# A small helical binder on ribosomal protein S18-alanine N-acetyltransferase

## The starting design and how it sits

What is the target? It is the alphaproteobacterial form of the enzyme that acetylates the N-terminal alanine of ribosomal protein S18.

Target sequence: MTNSAISEMPEQWEKGFEALAQIHAQAFSVQGDRPWAAHELRDIVESAGCQTYFEYADDLITGFILTRAVCDEAELITIAVTPDSQKRGTGGRLLDHVTRVLSDQGVKRLFLEVREDNVAAIKLYRSRGFEDVGRRAAYYQTQGGNRVDALCFALILGD

What is the binder? It is a helical miniprotein of 87 residues.

Starting design: SKEYSLREVIDTLIELLKQGKIEELKNYLREVVKEASPKQKRFFERFRERVEKFLERYKERFERGDENVENNFPNFLGRLISELRNQ

The predicted pose of the binder on its target:
């Protein structure tokens, strides 16, 4: 039985962001998404309102989640889970964690955008009560130059 | 005795791991514990113990060049530092 835990971002160093960039690239490479560079992740993590959480199992990072909150609304920026851990519910645990944290902070709604062809992520979000609130046509550009729509979801955290 | 920069220690460990120099990495940590000032010695002893346990747990994967454990090493070190500072 694997022992896992969720924690906040460790102290900031440049080499930690390279690991996050690699996890992001591993999680999204199959769909042709442009991987985020370590400096892009650093800029996001250091921006106002950003909260970052990690899951670890047996001292290995298995996934991370980035959110940004402004007033009573938040955006899920990304959730990335290593391929080895995708069958272990890491994405759901990370999402459940930030949902609870954001709710405790008084956030009322959590928004996200997701590629229409990301079936696994859509299934996860719907299983957690996210509902469709919009669609952006031809929003994502793949590395092959094709475009896919973004689905827009929202979760109500409080009333 | 010597007051160590934690960043320099971390960078040294990461570089030695990238080079596959696991025994040199362990020896460096033992030297850090031995030479550390009294105020840092307990921290570095706990740090060394946890680092060596991590390296032993994944010994076979390190030996075959498994990128997942190698890429996790910097994040493991960062989390370990946070844990030890909360004690």

How does it sit? Helices 1, 3 and 4 of the binder face the target. On helix 3, R50 and R57 form salt bridges with the target's D59, Y58 hydrogen-bonds to the backbone of D58, and F54 rests on D59 and L60. On helix 4, N71 meets Q22, N72 meets L60 and I61, P74 covers K15, and F76 and R79 both reach D59. At the edges, binder R7 pairs with target E14, and R85 with E11.

How should the answers be read? The structures and the changes in binding are all computed; none has been measured. Each mutant is built on the best design so far, the baseline, and replaces it only if it is predicted to bind better.

## Helix 3 and the acidic D58–D59 loop

R57 hydrogen-bonds to the backbone of the target's D58 and forms a salt bridge with D59. Would you keep the R57K mutant or drop it?

Drop it; predicted binding suffers. The model no longer gives a pose firm enough to read contacts from. Lysine keeps the positive charge, so charge alone is probably not enough here; arginine's larger head group can make more hydrogen bonds.

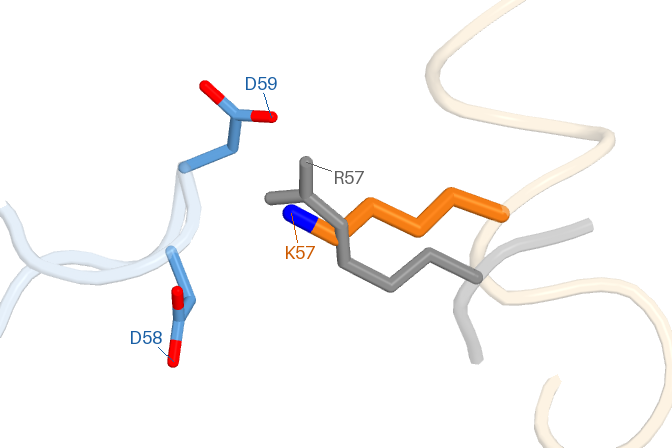
Close-up of R57K beside target residues D58 and D59, with the old side chain gray, the new one orange and the target's residues blue. Here and below, any dashes link polar atoms that lie close in one sampled model; the discussion ignores those that don't recur across predictions.

Y58 hydrogen-bonds to the backbone of D58 and rests on L60, while G78 and S82 on helix 4 only graze the loop around P10. What's the likely effect of Y58F/G78K/S82N?

Likely a large loss in binding. No reliable contacts can be read for the mutant. Phenylalanine lacks the hydroxyl that tyrosine uses for hydrogen bonding, which may contribute, but the three mutations came together and the blame can't be divided.

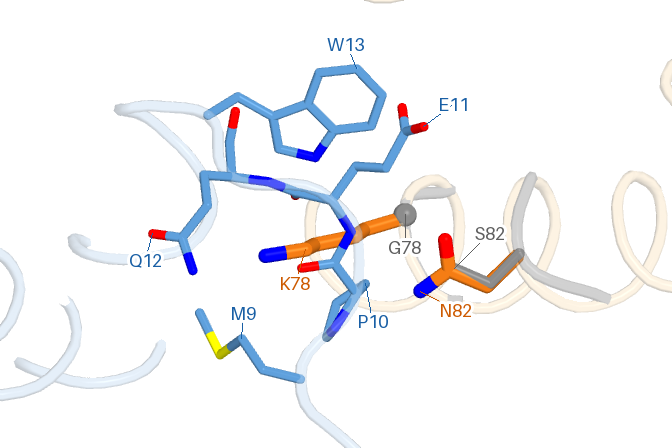
Close-up of G78K and S82N, with the mutant laid onto the baseline's pose, near target residues M9, P10, E11, Q12 and W13.

R50 pairs with the target's D59, F76 packs against that same residue, and R85 pairs with E11. Suppose R50K/F76Y/R85K were introduced into the binder. What would happen to its binding?

It would probably weaken. The predicted pose is too uncertain to show what replaces the old contacts. Both lysines preserve charge and tyrosine preserves an aromatic ring, so the contacts don't explain which mutation hurts.

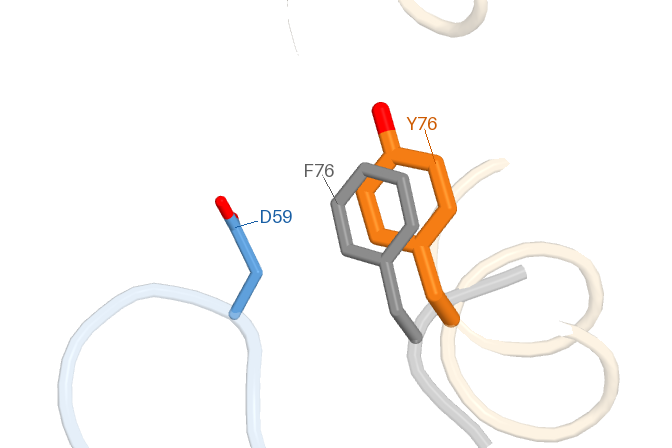
Close-up of F76Y beside target residue D59.

## Helix 4 over D59, L60 and I61

F76 lies against the target's D59. How does the F76K mutant stack up against the baseline?

Far behind it, by prediction. Again the model commits to no clear pose. A lysine could in principle pair with D59, so the large drop suggests that the bulky aromatic side chain matters more here than an added positive charge.

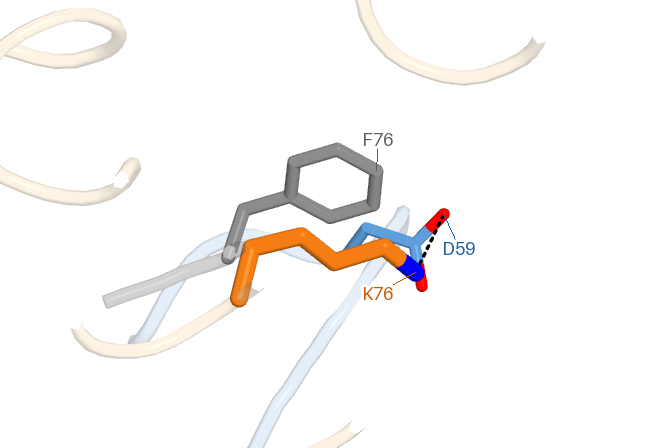
Close-up of F76K beside target residue D59.

N68 sits at the margin near the target's D84, N72 rests on L60 and hydrogen-bonds to the backbone of I61, and F76 covers D59. Up, down, or flat: predicted binding after N68L/N72K/F76L?

Down, and steeply. The interface can't be modelled with confidence. Two polar side chains and an aromatic one change at once, so the loss can't be pinned on any of them.

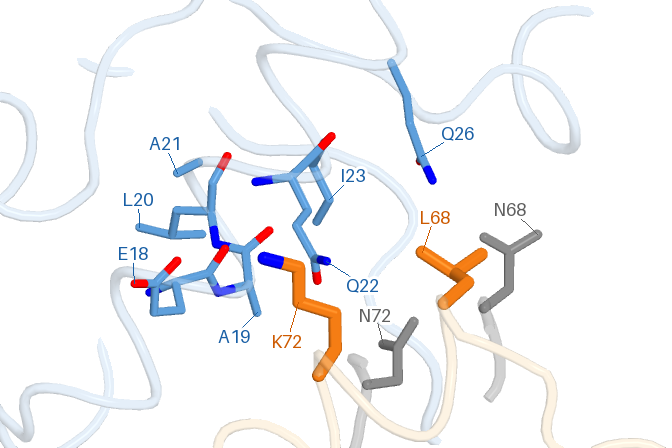
Close-up of N72K and N68L, with the mutant laid onto the baseline's pose, near target residues E18, A19, L20, A21, Q22, I23 and Q26.

Now N72 changes alone, starting from the same contacts with L60 and the backbone of I61. How does N72Q look for binding?

Promising: predicted binding improves, and Q72 joins the baseline. Q72 keeps the hydrogen bond to the backbone of I61 and now packs on I61 as well as L60. Nearby, N68 gains a hydrogen bond to Q22 and N75 one to the backbone of G16. The likely reason is length: glutamine has the same amide as asparagine on a longer chain.

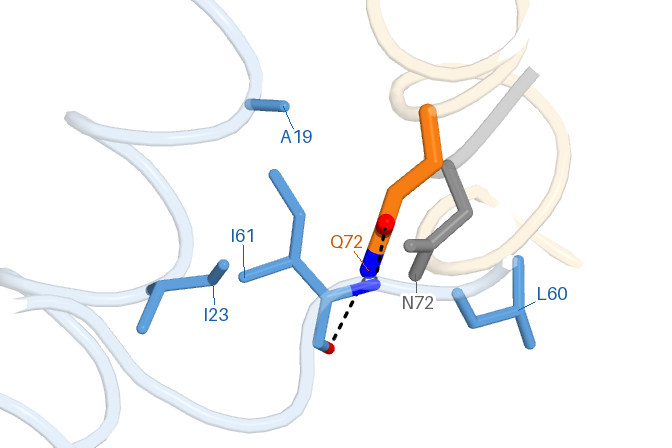
Close-up of N72Q near target residues A19, I23, L60 and I61.

## Across helices 3 and 4, from Y56 to L60

F54 packs on the target's D59 and L60, R79 packs on Y56 and pairs with D59, and R85 is only lightly in contact with Q12. Would you keep the F54Q/R79K/R85H mutant or drop it?

Drop it; predicted binding suffers badly. The new contacts can't be trusted. Replacing F54 with a polar glutamine probably costs hydrophobic contact with L60, but the other two mutations may share the blame.

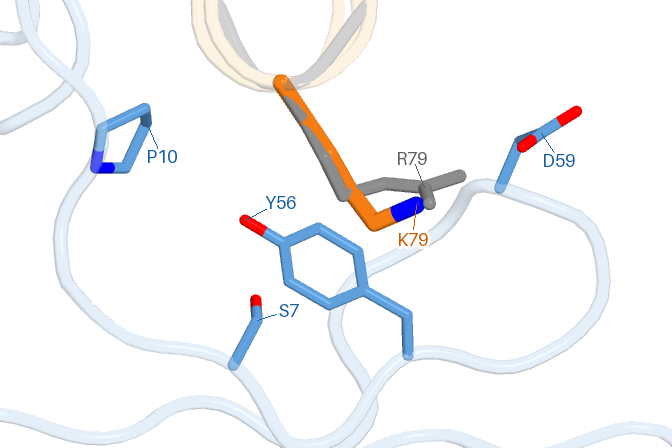
Close-up of R79K, with the mutant laid onto the baseline's pose, near target residues S7, P10, Y56 and D59.

D11 on helix 1 forms a salt bridge with the target's K15, R61 makes slight contact with L60, and F76 packs on D59. What's the likely effect of D11S/R61N/F76M?

Likely a heavy loss in binding. No dependable pose emerges. Serine has no charge to offer K15, which is one plausible cost among three changes that can't be separated.

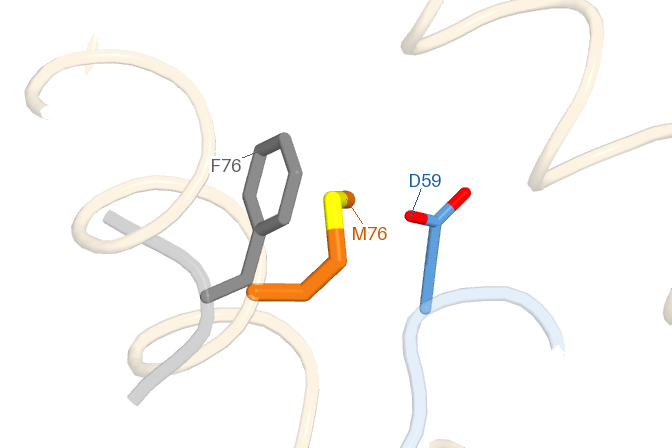
Close-up of F76M beside target residue D59.

## Position 75 and the W13–K15 corner

N75 touches the target's W13, G16 and I61 and hydrogen-bonds to the backbone of G16. E15 and E45 have no steady target contact. Suppose E15D/E45K/N75L were introduced. What would happen to binding?

It would likely improve, and all three mutations carry forward. L75 now packs on G16, A19, L20 and I61, D15 forms a salt bridge with K15, and K45 still touches nothing steadily. Elsewhere, R7 reaches W13, D11 adds packing on K15 and R61 pairs with D84, while N68 loses its bond to Q22 and P74 its packing on K15. Leucine plausibly suits the greasy surface near A19, L20 and I61, though the trial doesn't isolate it.

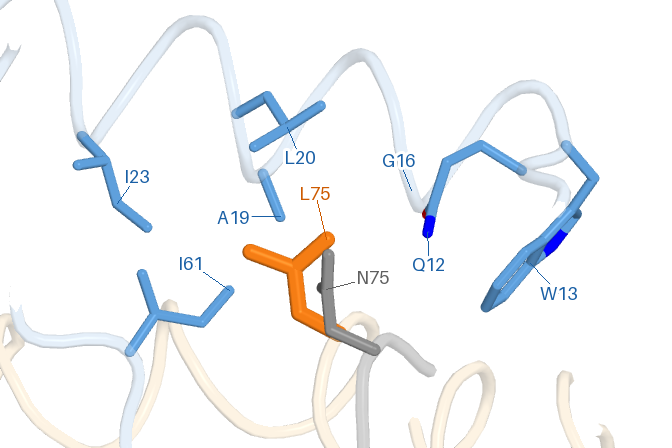
Close-up of N75L near target residues Q12, W13, G16, A19, L20, I23 and I61.

D11 both packs on the target's K15 and pairs with its charge. How does the D11F mutant stack up against the baseline?

Behind it, by prediction. F11 packs on W13 and K15, I14 gains W13 and P74 regains K15, but R7 leaves W13. The extra aromatic contact apparently doesn't repay the lost negative charge opposite K15.

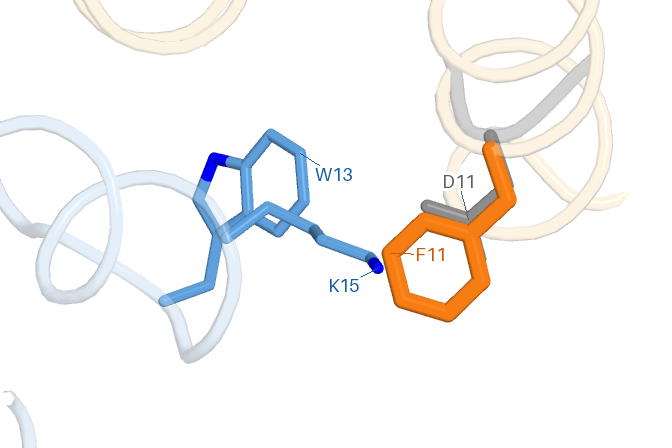
Close-up of D11F near target residues W13 and K15.

L75 now covers the target's G16, A19, L20 and I61. Up, down, or flat: predicted binding after L75V?

Down. V75 touches W13, G16 and I61 but no longer A19 or L20. N71 shifts from packing on Q22 to A19, P74 gains K15, and R7 and D11 lose their packing on W13 and K15. Valine is smaller than leucine, and probably fills this surface less well.

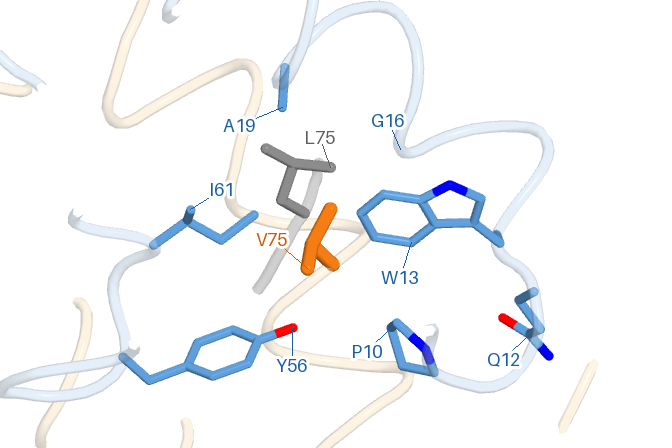
Close-up of L75V near target residues P10, Q12, W13, G16, A19, Y56 and I61.

The same leucine, with the same four neighbors, can also become charged. How does L75K look for binding?

Poor; predicted binding deteriorates sharply. The model offers no settled pose. A charged lysine is likely a bad match for a largely nonpolar surface.

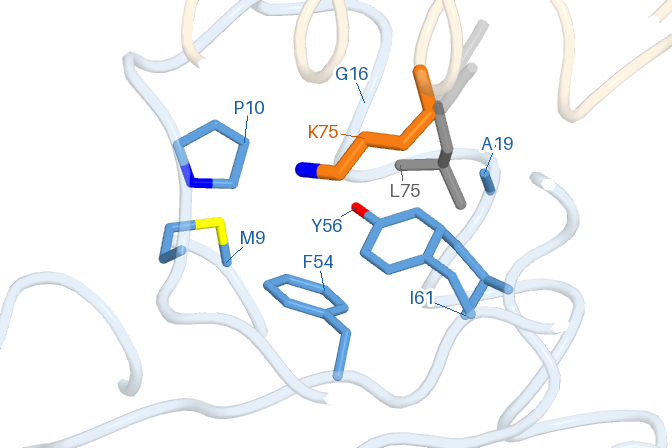
Close-up of L75K near target residues M9, P10, G16, A19, F54, Y56 and I61.

N68 hydrogen-bonds to the target's Q26, L75 keeps its four contacts, and F76 packs on D59. Would you keep the N68H/L75F/F76Y mutant or drop it?

Drop it; predicted binding suffers. H68 keeps the bond to Q26 and adds packing on T82, and Y76 stays on D59. F75 swings toward M9, P10, Q12, G16, Y56, I61 and the target's own F54, leaving A19 and L20. Phenylalanine may be too large for leucine's place, though three mutations came together.

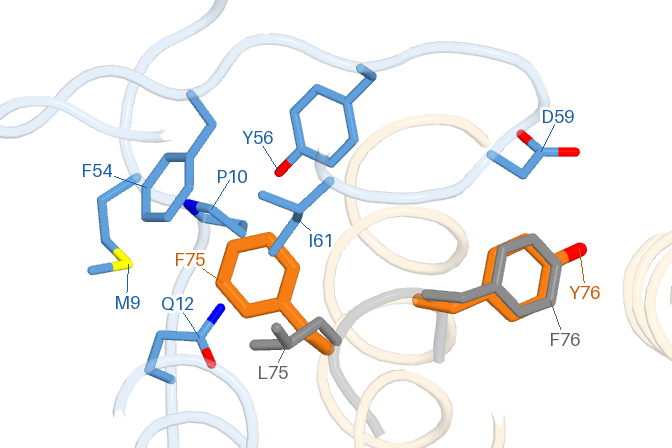
Close-up of L75F and F76Y near target residues M9, P10, Q12, F54, Y56, D59 and I61.

## From the D84 edge to the ends of the helices

The binder's F54 packs on the target's D59 and L60, R61 pairs with D84, and S82 just reaches P10. What's the likely effect of F54G/R61K/S82L?

Likely a severe loss in binding. The mutant's contacts can't be read. Glycine has no side chain to cover L60, a probable cost, but the effects of R61K and S82L remain unknown.

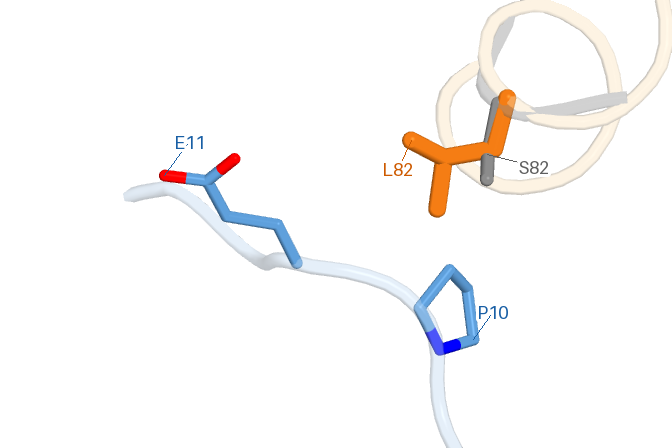
Close-up of S82L, with the mutant laid onto the baseline's pose, near target residues P10 and E11.

I10 packs on the target's W13, I14 packs on K15, and N71 packs on and hydrogen-bonds to Q22. Suppose I10M/I14V/N71V were introduced. What would happen to binding?

It is predicted to improve, and the three mutations enter the baseline. M10 stays on W13, V14 touches W13 and K15, and V71 packs on A19, Q22 and I23. N68 gains a hydrogen bond to D84 and packing on it, and P74's backbone bonds to W13; D11's packing on K15 and R50's salt bridge with D59 disappear. Nonpolar valine plausibly suits A19 and I23, but the gain belongs to the set.

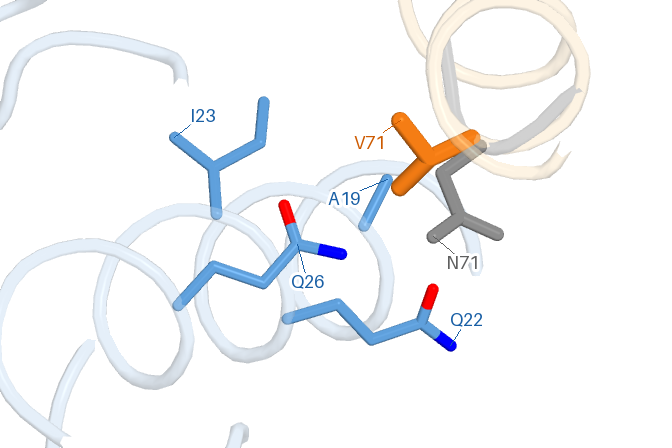
Close-up of N71V near target residues A19, Q22, I23 and Q26.

R79 packs on the target's Y56 and pairs with D59. How does the R79L mutant stack up against the baseline?

Behind it, by prediction. L79 packs on P10, Y56, I61 and the target's F54, R50 recovers its salt bridge with D59, and S82 packs on P10. P74, however, loses both its backbone bond and its packing on W13. More nonpolar contact apparently doesn't make up for losing arginine's charge beside D59.

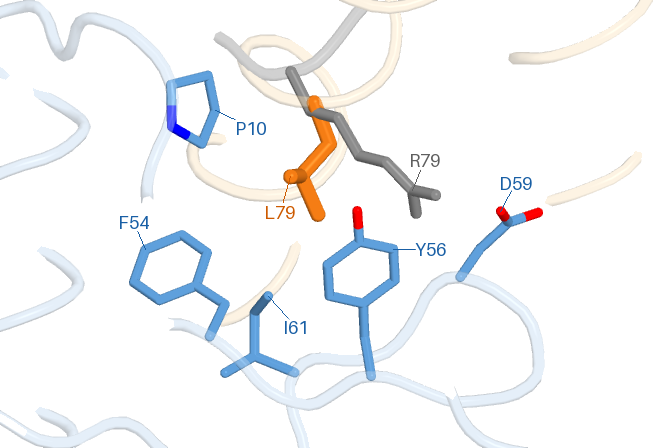
Close-up of R79L near target residues P10, F54, Y56, D59 and I61.

Which design finishes best? The one carrying N72Q, E15D/E45K/N75L and I10M/I14V/N71V, predicted to bind far better than the start.

Final design: SKEYSLREVMDTLVDLLKQGKIEELKNYLREVVKEASPKQKRFFKRFRERVEKFLERYKERFERGDENVEVQFPLFLGRLISELRNQ

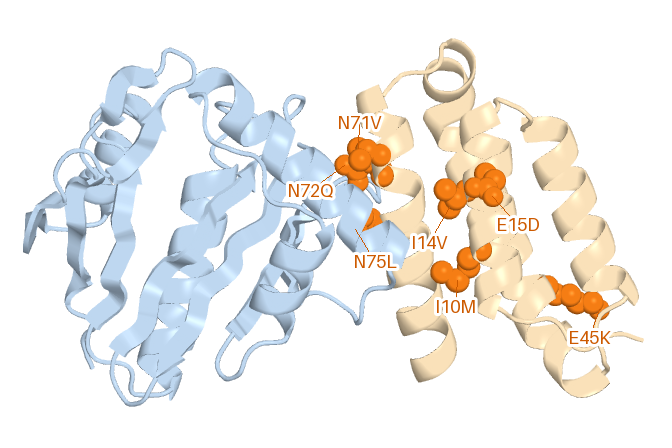
The whole final complex, with the target pale blue, the binder pale orange, and side chains that differ from the start shown as orange spheres.

## What this target wants from a binder

Which positions carry the interface? In the final model, helix 3 holds the acidic loop and its edge: R57 and Y58 at D58 to L60, F54 on D59 and L60, and R61 at D84. Helix 4 supplies V71, Q72, L75 and R79, while helix 1 lines W13 and K15.

What does each need? The predictions favor arginine over lysine at 57 and over leucine at 79, where D59 is the partner. At 72 they favor glutamine, long enough to pack on I61 while bonding to its backbone. At 75 they favor leucine: valine and lysine each do worse alone, and phenylalanine does worse in company. At 11, aspartate opposite K15 outdoes phenylalanine. Valine at 71 looks suitable beside A19 and I23, but was tried only alongside other mutations.

What should be avoided? Lysine at 76 is predicted to be very costly; leucine, methionine and tyrosine there also appear only in losing combinations, so keeping phenylalanine is the cautious choice. The same caution covers F54, Y58 and R61, whose replacements were never tested alone. Overall, the predictions favor positive charge at D59, negative charge at K15, and well-fitted nonpolar side chains over A19, L20 and I61.